# A minibinder against a TIGR02450 family Trp-rich protein

A tryptophan three residues from the end of the chain gives this site its character. The target is a TIGR02450 family Trp-rich protein from Pseudomonadota, possibly just one domain of it, and this loop tryptophan accompanies a surface of strands bearing both hydrophobic and charged side chains. The binder is an 80-residue helical miniprotein. Nothing here is measured: a model predicts every structure and every effect on binding.

Target sequence: MHLQKHNNVRPSKLLNSKWTAVTPANKEKHFLVIKLCAAATPDEPVTHVALEAVHSGRVQILPWRALQDAAQWHQGWKT

Starting binder: LIAEFERARRRVAPLVSPRLRARFERRFRRNRRMLERHIEAAAAQRAAGDGENALTPRELQYMAGILVPSLRDIAEEGRQ

The two are predicted to dock like this:
Amino acid sequence: MHLQKHNNVRPSKLLNSKWTAVTPANKEKHFLVIKLCAAATPDEPVTHVALEAVHSGRVQILPWRALQDAAQWHQGWKT
Amino acid sequence: LIAEFERARRRVAPLVSPRLRARFERRFRRNRRMLERHIEAAAAQRAAGDGENALTPRELQYMAGILVPSLRDIAEEGRQ
């Protein structure tokens, strides 16, 4: 049995959500979801998020479920 | 909050080499727009009754405090 560590994430609540990288790189520790990316199909309206690094303004596109991985992301802006 | 961000710009701008000045100004405008957008979004979320998800004043201040070092990176780049 594997312990699955994950954040409680709802796609409808992702916009403006705050995230902290567990292992920051390039001074990019704090992130904000700035956009929800929709699929072409109505069955899964949100597939990805645009995650903005606050420090650099760099935006990366992630599957929204990637934020569930608590080994990579803390929910909220942690110090 | 925006006034504090503008004051921080004034402290950093003299350190920016002339050849990077345009890039510094673009970065400053981007950072100011980003901060303004998030202030407006938080206000809109509170007005719509979704204030639990809105960025708090402290979180907006944290964002501003992160954005100043981003401007300094351009000043440091000019010294290479």

In the starting model, the binder's helix 2 runs past target L32, E52 and S56. The following loop and helix 3 cover target K18, W77, H30, V54 and H55, ending near K27. Each round makes one or more swaps in the best design so far, the reference, and is judged against it.

## Along the target's V54 to G57 stretch

Round 1 combines R30Y and A41R in helix 2, N53R in the loop and S70D in helix 3, and is predicted to bind worse. In the reference, binder R30 and S70 hydrogen-bond to the backbone of target S56 and H55, while A41 and N53 only graze the target. The variant cannot be placed reliably, so its contacts are unknown. The new R53 could be repelled by nearby target K13 and K18, but any of the swaps may be responsible.

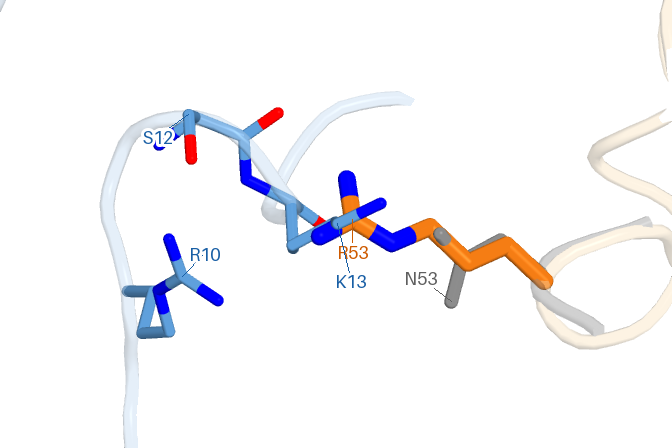
N53R, overlaid on the reference pose, near target R10, S12 and K13, with the old side chain gray, the new one orange and target residues blue. These views use one predicted model apiece and draw its polar contacts as dashes; the description keeps to bonds found in a majority of the models.

Round 2 pairs R30Y with D50E in the loop and M63S in helix 3. Predicted affinity is lower, again without a dependable binding mode. Binder D50 forms a salt bridge with target K13, which glutamate could in principle keep. Serine, however, is probably too short to replace binder M63 against target V54 and W77. R30Y is common to both rounds, but is never tested alone.

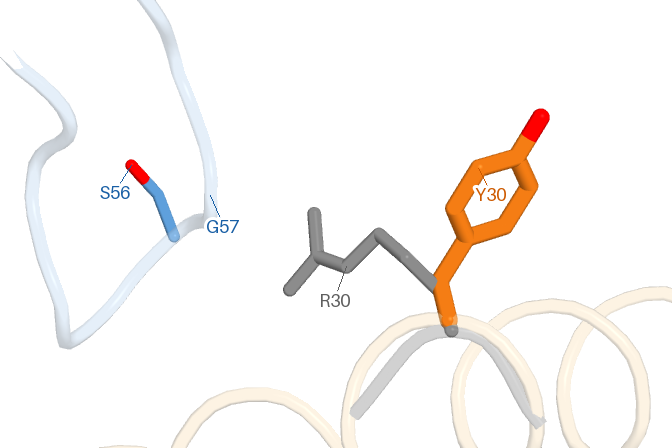
R30Y, overlaid on the reference pose, beside target S56 and G57.

In round 3, N31Q in helix 2 joins L67Q and P69G in helix 3, and the predicted effect is positive. Binder N31 has no persistent contact, whereas Q31, one methylene longer, hydrogen-bonds to the backbone of target H55. Q67 gives up most of the leucine's contact with target V54. Position 69 stays off the target, though removing a proline may ease strain in the helix. The new hydrogen bond is an attractive explanation, but the swaps share the credit, and all three enter the reference.

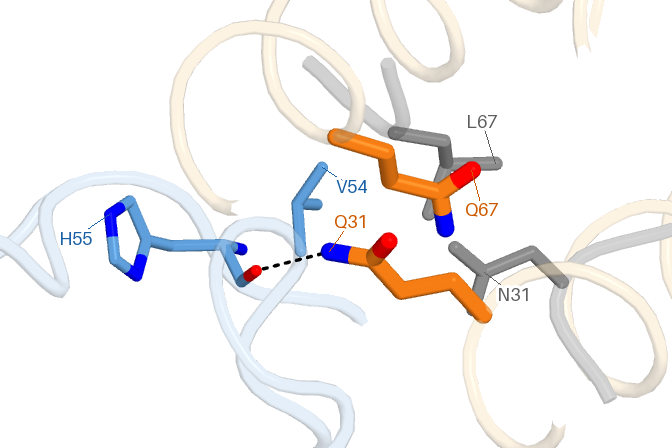
L67Q and N31Q with target V54 and H55.

Round 4 brings R27K in helix 2 and I66Y, S70N and D73E in helix 3, a set predicted to be deleterious. In the reference, binder R27 rests against target S56, I66 against H30, V54 and H55, and S70 against H55. Binder D73 bridges to target K27 and hydrogen-bonds to H55. The variant's placement is uncertain, but all three helix 3 swaps add bulk around target H55, so crowding is plausible.

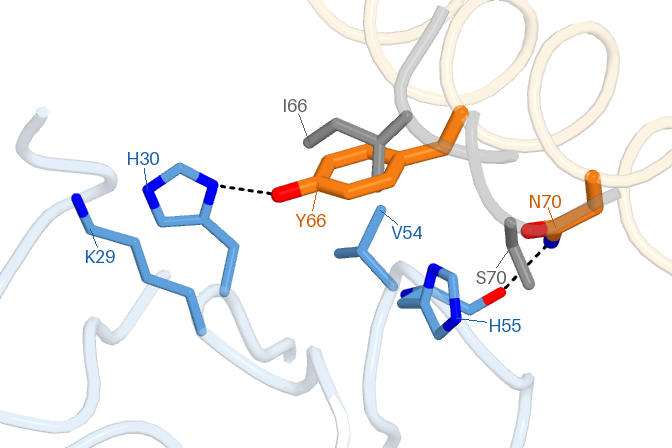
I66Y and S70N among target K29, H30, V54 and H55.

With Q45L in helix 2, L55A in the loop and S70T in helix 3, round 5 is predicted to bind worse. No trustworthy complex emerges. Binder Q45 only brushes target N16, but L55 lies against target K18, L32 and W77, a patch alanine could hardly fill. Threonine keeps the hydroxyl of binder S70, although its methyl group might disturb the hydrogen bond to the target H55 backbone.

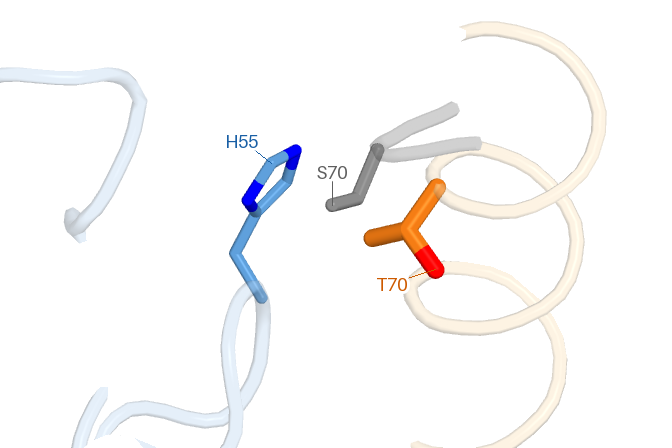
S70T next to target H55.

## Around target W77 and H30

Round 6 makes L55E in the loop with E59R and D73A in helix 3, and predicted affinity is much lower. The model cannot settle on an arrangement, but the chemistry suggests why. A carboxylate replaces the leucine covering target L32 and W77. Binder E59, the salt-bridge partner of target K18, takes on the lysine's own charge, and A73 has no charge to offer target K27.

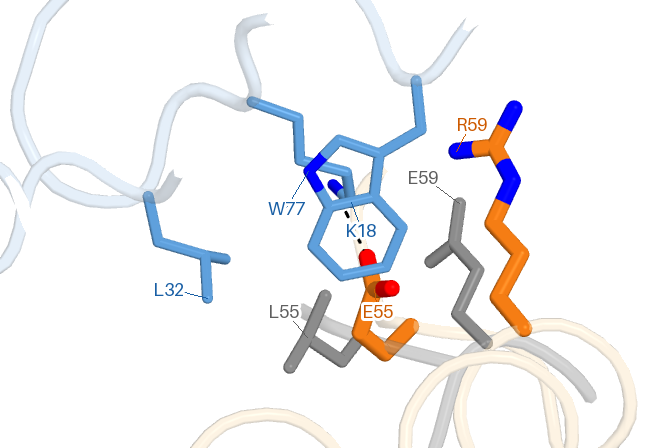
L55E and E59R with target K18, L32 and W77.

Round 7 is the single swap I66T in helix 3, and it is predicted to bind far better. Binder I66 touches target H30, V54 and H55, while T66 keeps V54 and H55 and releases H30. Threonine is branched like isoleucine, but smaller and partly polar, which may suit a spot flanked by histidines. That is an inference, since no new hydrogen bond from T66 explains the gain. The effect does belong to this one swap, and it passes into the reference.

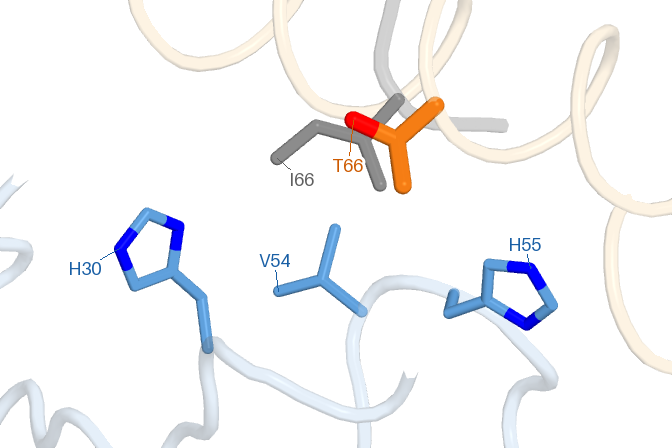
I66T with target H30, V54 and H55.

For round 8, R9Y and V12I in helix 1 accompany E40V and Q45E in helix 2. The set is predicted to be beneficial and becomes the reference. None of the new side chains makes a lasting contact with the target, and E45 loses the glutamine's faint touch on target N16. The contacts do not explain this result, though an effect on the binder's own fold is possible.

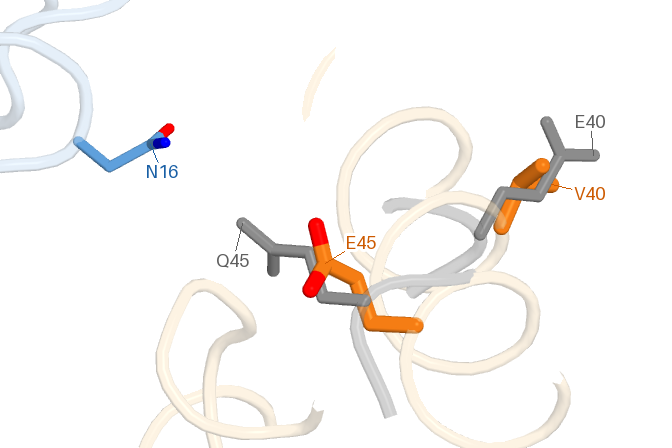
Q45E and E40V, with target N16.

Round 9 swaps R37K in helix 2 and E59Y, Y62Q and D73E in helix 3, with a strongly negative predicted effect. In the reference, binder R37, E59 and D73 form salt bridges with target E52, K18 and K27. Binder Y62 hydrogen-bonds to target H30 and lies against both H30 and W77. The variant has no well-defined position on the target. K37 and E73 at least preserve charge, so I suspect the loss of the acid at 59 or the ring at 62.

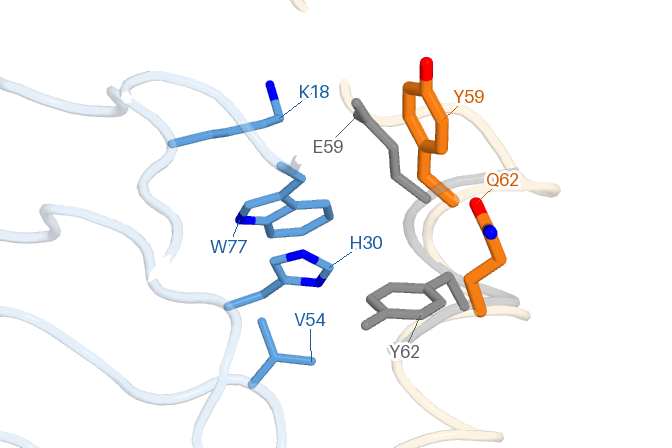
Y62Q and E59Y, overlaid on the reference pose, with target K18, H30, V54 and W77.

Round 10, with L55V in the loop and E59W, Y62Q and M63Y in helix 3, is predicted to bind far worse. Here the new contacts can be read. Binder V55 leaves target L32 and W77 for N16. W59 lies against target K18 and L32 and hydrogen-bonds to the N16 backbone, but cannot form the salt bridge. Q62 keeps target W77 while trading H30 for a hydrogen bond to K18. Y63 extends beyond target V54 to L32 and W77 and hydrogen-bonds to E52.

Elsewhere, binder R37 loses its salt bridge with target E52, and S70 a hydrogen bond to H55. The large rings seem to buy their new contacts by shifting the binder off its existing ones.

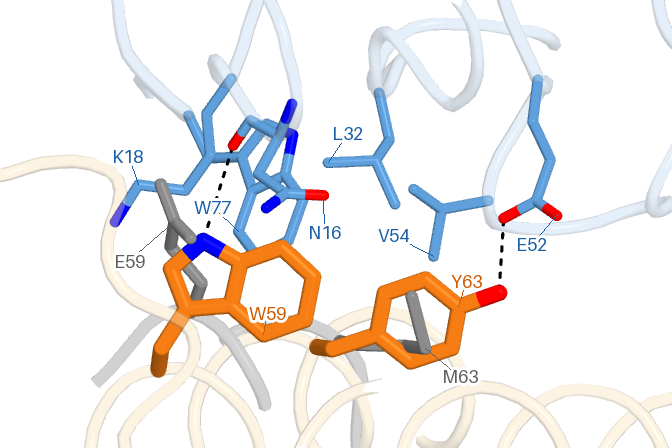
E59W and M63Y, with the old binder overlaid on the new pose, among target N16, K18, L32, E52, V54 and W77.

In round 11, R30E in helix 2, L55I in the loop, and E59M and M63Y in helix 3 give a much lower predicted affinity. The docking is too uncertain to interpret. Binder R30, which now lies against target G57, has its charge reversed, and isoleucine reshapes the side chain facing target L32 and W77. As in round 10, the acid opposite target K18 is gone and a bulky tyrosine replaces the methionine on target V54.

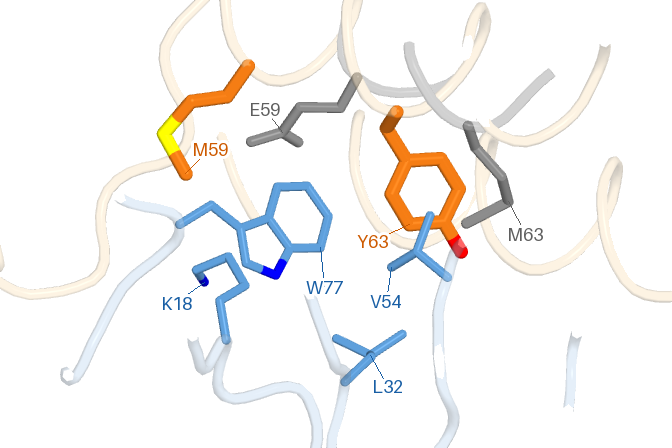
M63Y and E59M with target K18, L32, V54 and W77.

## The binder's helices and connecting loop

Round 12 tries G65D alone in helix 3, and it is predicted to be neutral. Neither glycine nor aspartate engages the target, so the added charge apparently matters little here. The reference keeps G65.

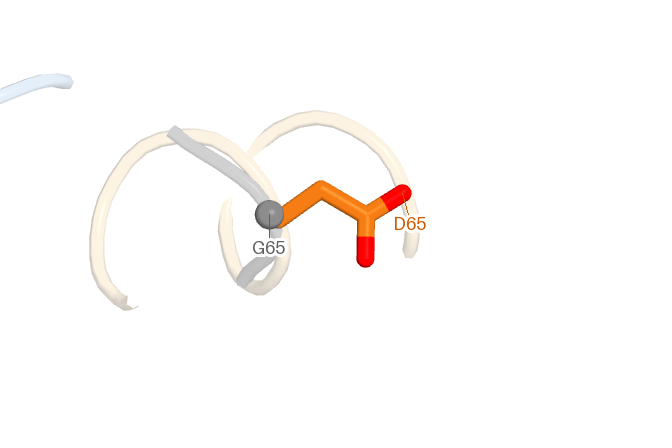
G65D, with no target residue close enough to be drawn.

Round 13 combines H38Y in helix 2 with E59D, Y62D and Q67M in helix 3, and is predicted to be deleterious. Binder Y38 preserves the histidine's contact with target L32 and hydrogen bond to E52. D59 still meets target W77 and bridges to K18, and M67, like the glutamine, only skims target V54. D62, however, loses everything the tyrosine does at target H30 and W77, and binder S70 drops a hydrogen bond to H55.

New contacts from binder R30 and M34 to target G57, and from E45 to N16, evidently do not compensate. The missing ring at 62 is the likeliest cause, though it is not isolated.

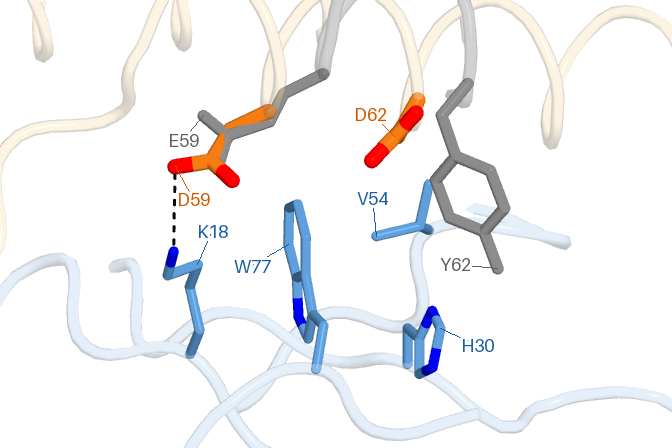
E59D and Y62D with target K18, H30, V54 and W77.

Round 14 places G51P in the loop, and predicted affinity is essentially unchanged. The position is clear of the target before and after, and the loop seems to tolerate a stiffer backbone. The swap is not carried forward.

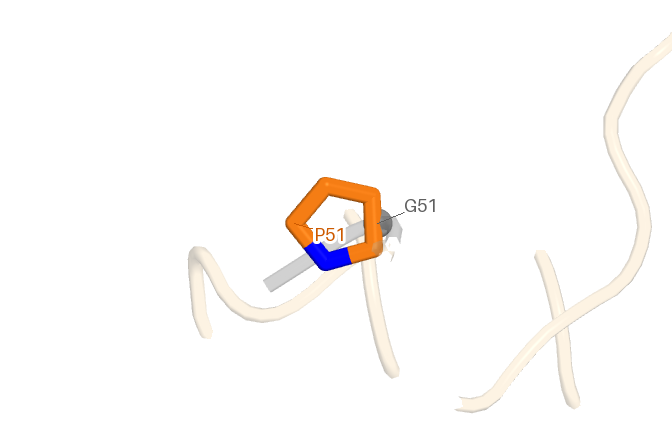
G51P, with no target residue within drawing range.

Round 15 makes R30N in helix 2 and M63F, T66D and D73W in helix 3, and the predicted effect is strongly negative. No convincing complex is modelled. In the reference, these positions meet target G57, V54, the V54 and H55 pair, and K27, respectively. Phenylalanine may crowd target V54, aspartate puts a full charge against it, and tryptophan cannot form the K27 salt bridge.

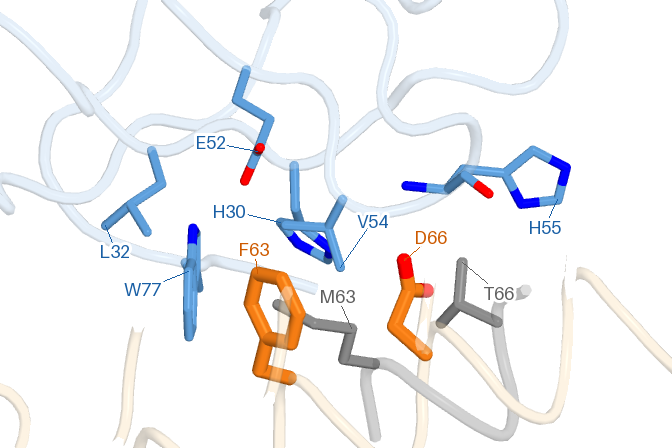
M63F and T66D among target H30, L32, E52, V54, H55 and W77.

A22P, alone in round 16, is predicted to bind about as well as the reference, which stays as it is. Neither residue contacts the target. Position 22 lies near the start of helix 2, where proline is generally easier to accommodate than in mid-helix.

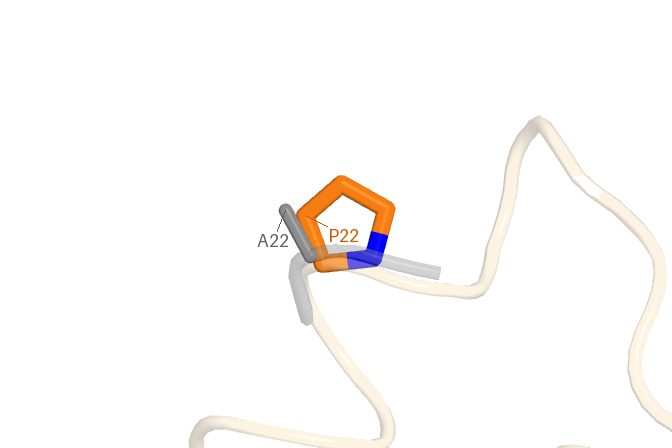
A22P, with no target residue near enough to show.

Round 17 combines G51P in the loop with G65D and R72E in helix 3, and is predicted to bind far worse. None of these positions holds the target in the reference, yet the variant has no reliable placement, so the contacts offer no explanation. G51P and G65D are each neutral alone, which points to the charge reversal at 72 or to the combination.

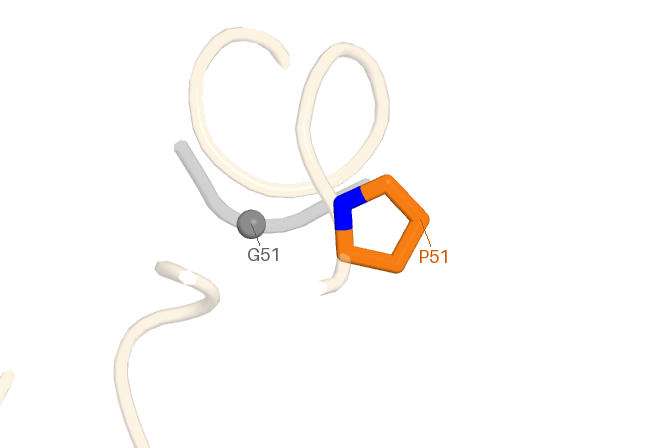
G51P, overlaid on the reference pose, with no target residue close enough to be drawn.

## The whole interface

The best design is the one from round 8, carrying R9Y, V12I, N31Q, E40V, Q45E, I66T, L67Q and P69G. It is predicted to bind far better than the start, and its interface is modelled with confidence.

Final binder: LIAEFERAYRRIAPLVSPRLRARFERRFRRQRRMLERHIVAAAAERAAGDGENALTPRELQYMAGTQVGSLRDIAEEGRQ

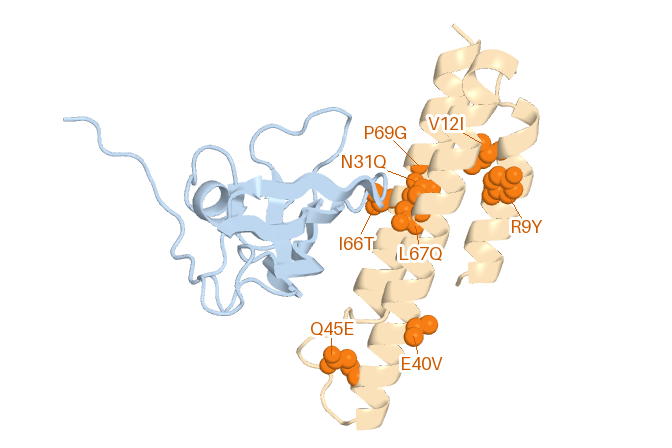
The final complex, with the target pale blue, the binder pale orange and the side chains that differ from the start as orange spheres.

Around target L32, V54 and W77, the predictions favor moderately sized hydrophobic side chains, with binder L55 on L32 and W77 and M63 on V54. Aromatic Y62 spans target H30 and W77. At target H55 they favor small or slender polar residues: threonine at binder 66, the only gain traced to a single swap, with S70 and Q31 hydrogen-bonding to the target backbone. Complementary charges complete the site, with binder E59 facing target K18, D73 facing K27, and R37, supported by H38 and M34, facing E52.

The predictions disfavor designs that remove the acid at binder 59 or the ring at 62, put a ring at 63, shrink or charge 55, or enlarge 66 and 70. These warnings come from combined swaps, so each is provisional. Single swaps away from the target, at binder 22, 51 and 65, are predicted to be tolerated, but that tolerance may not survive combining them with other changes.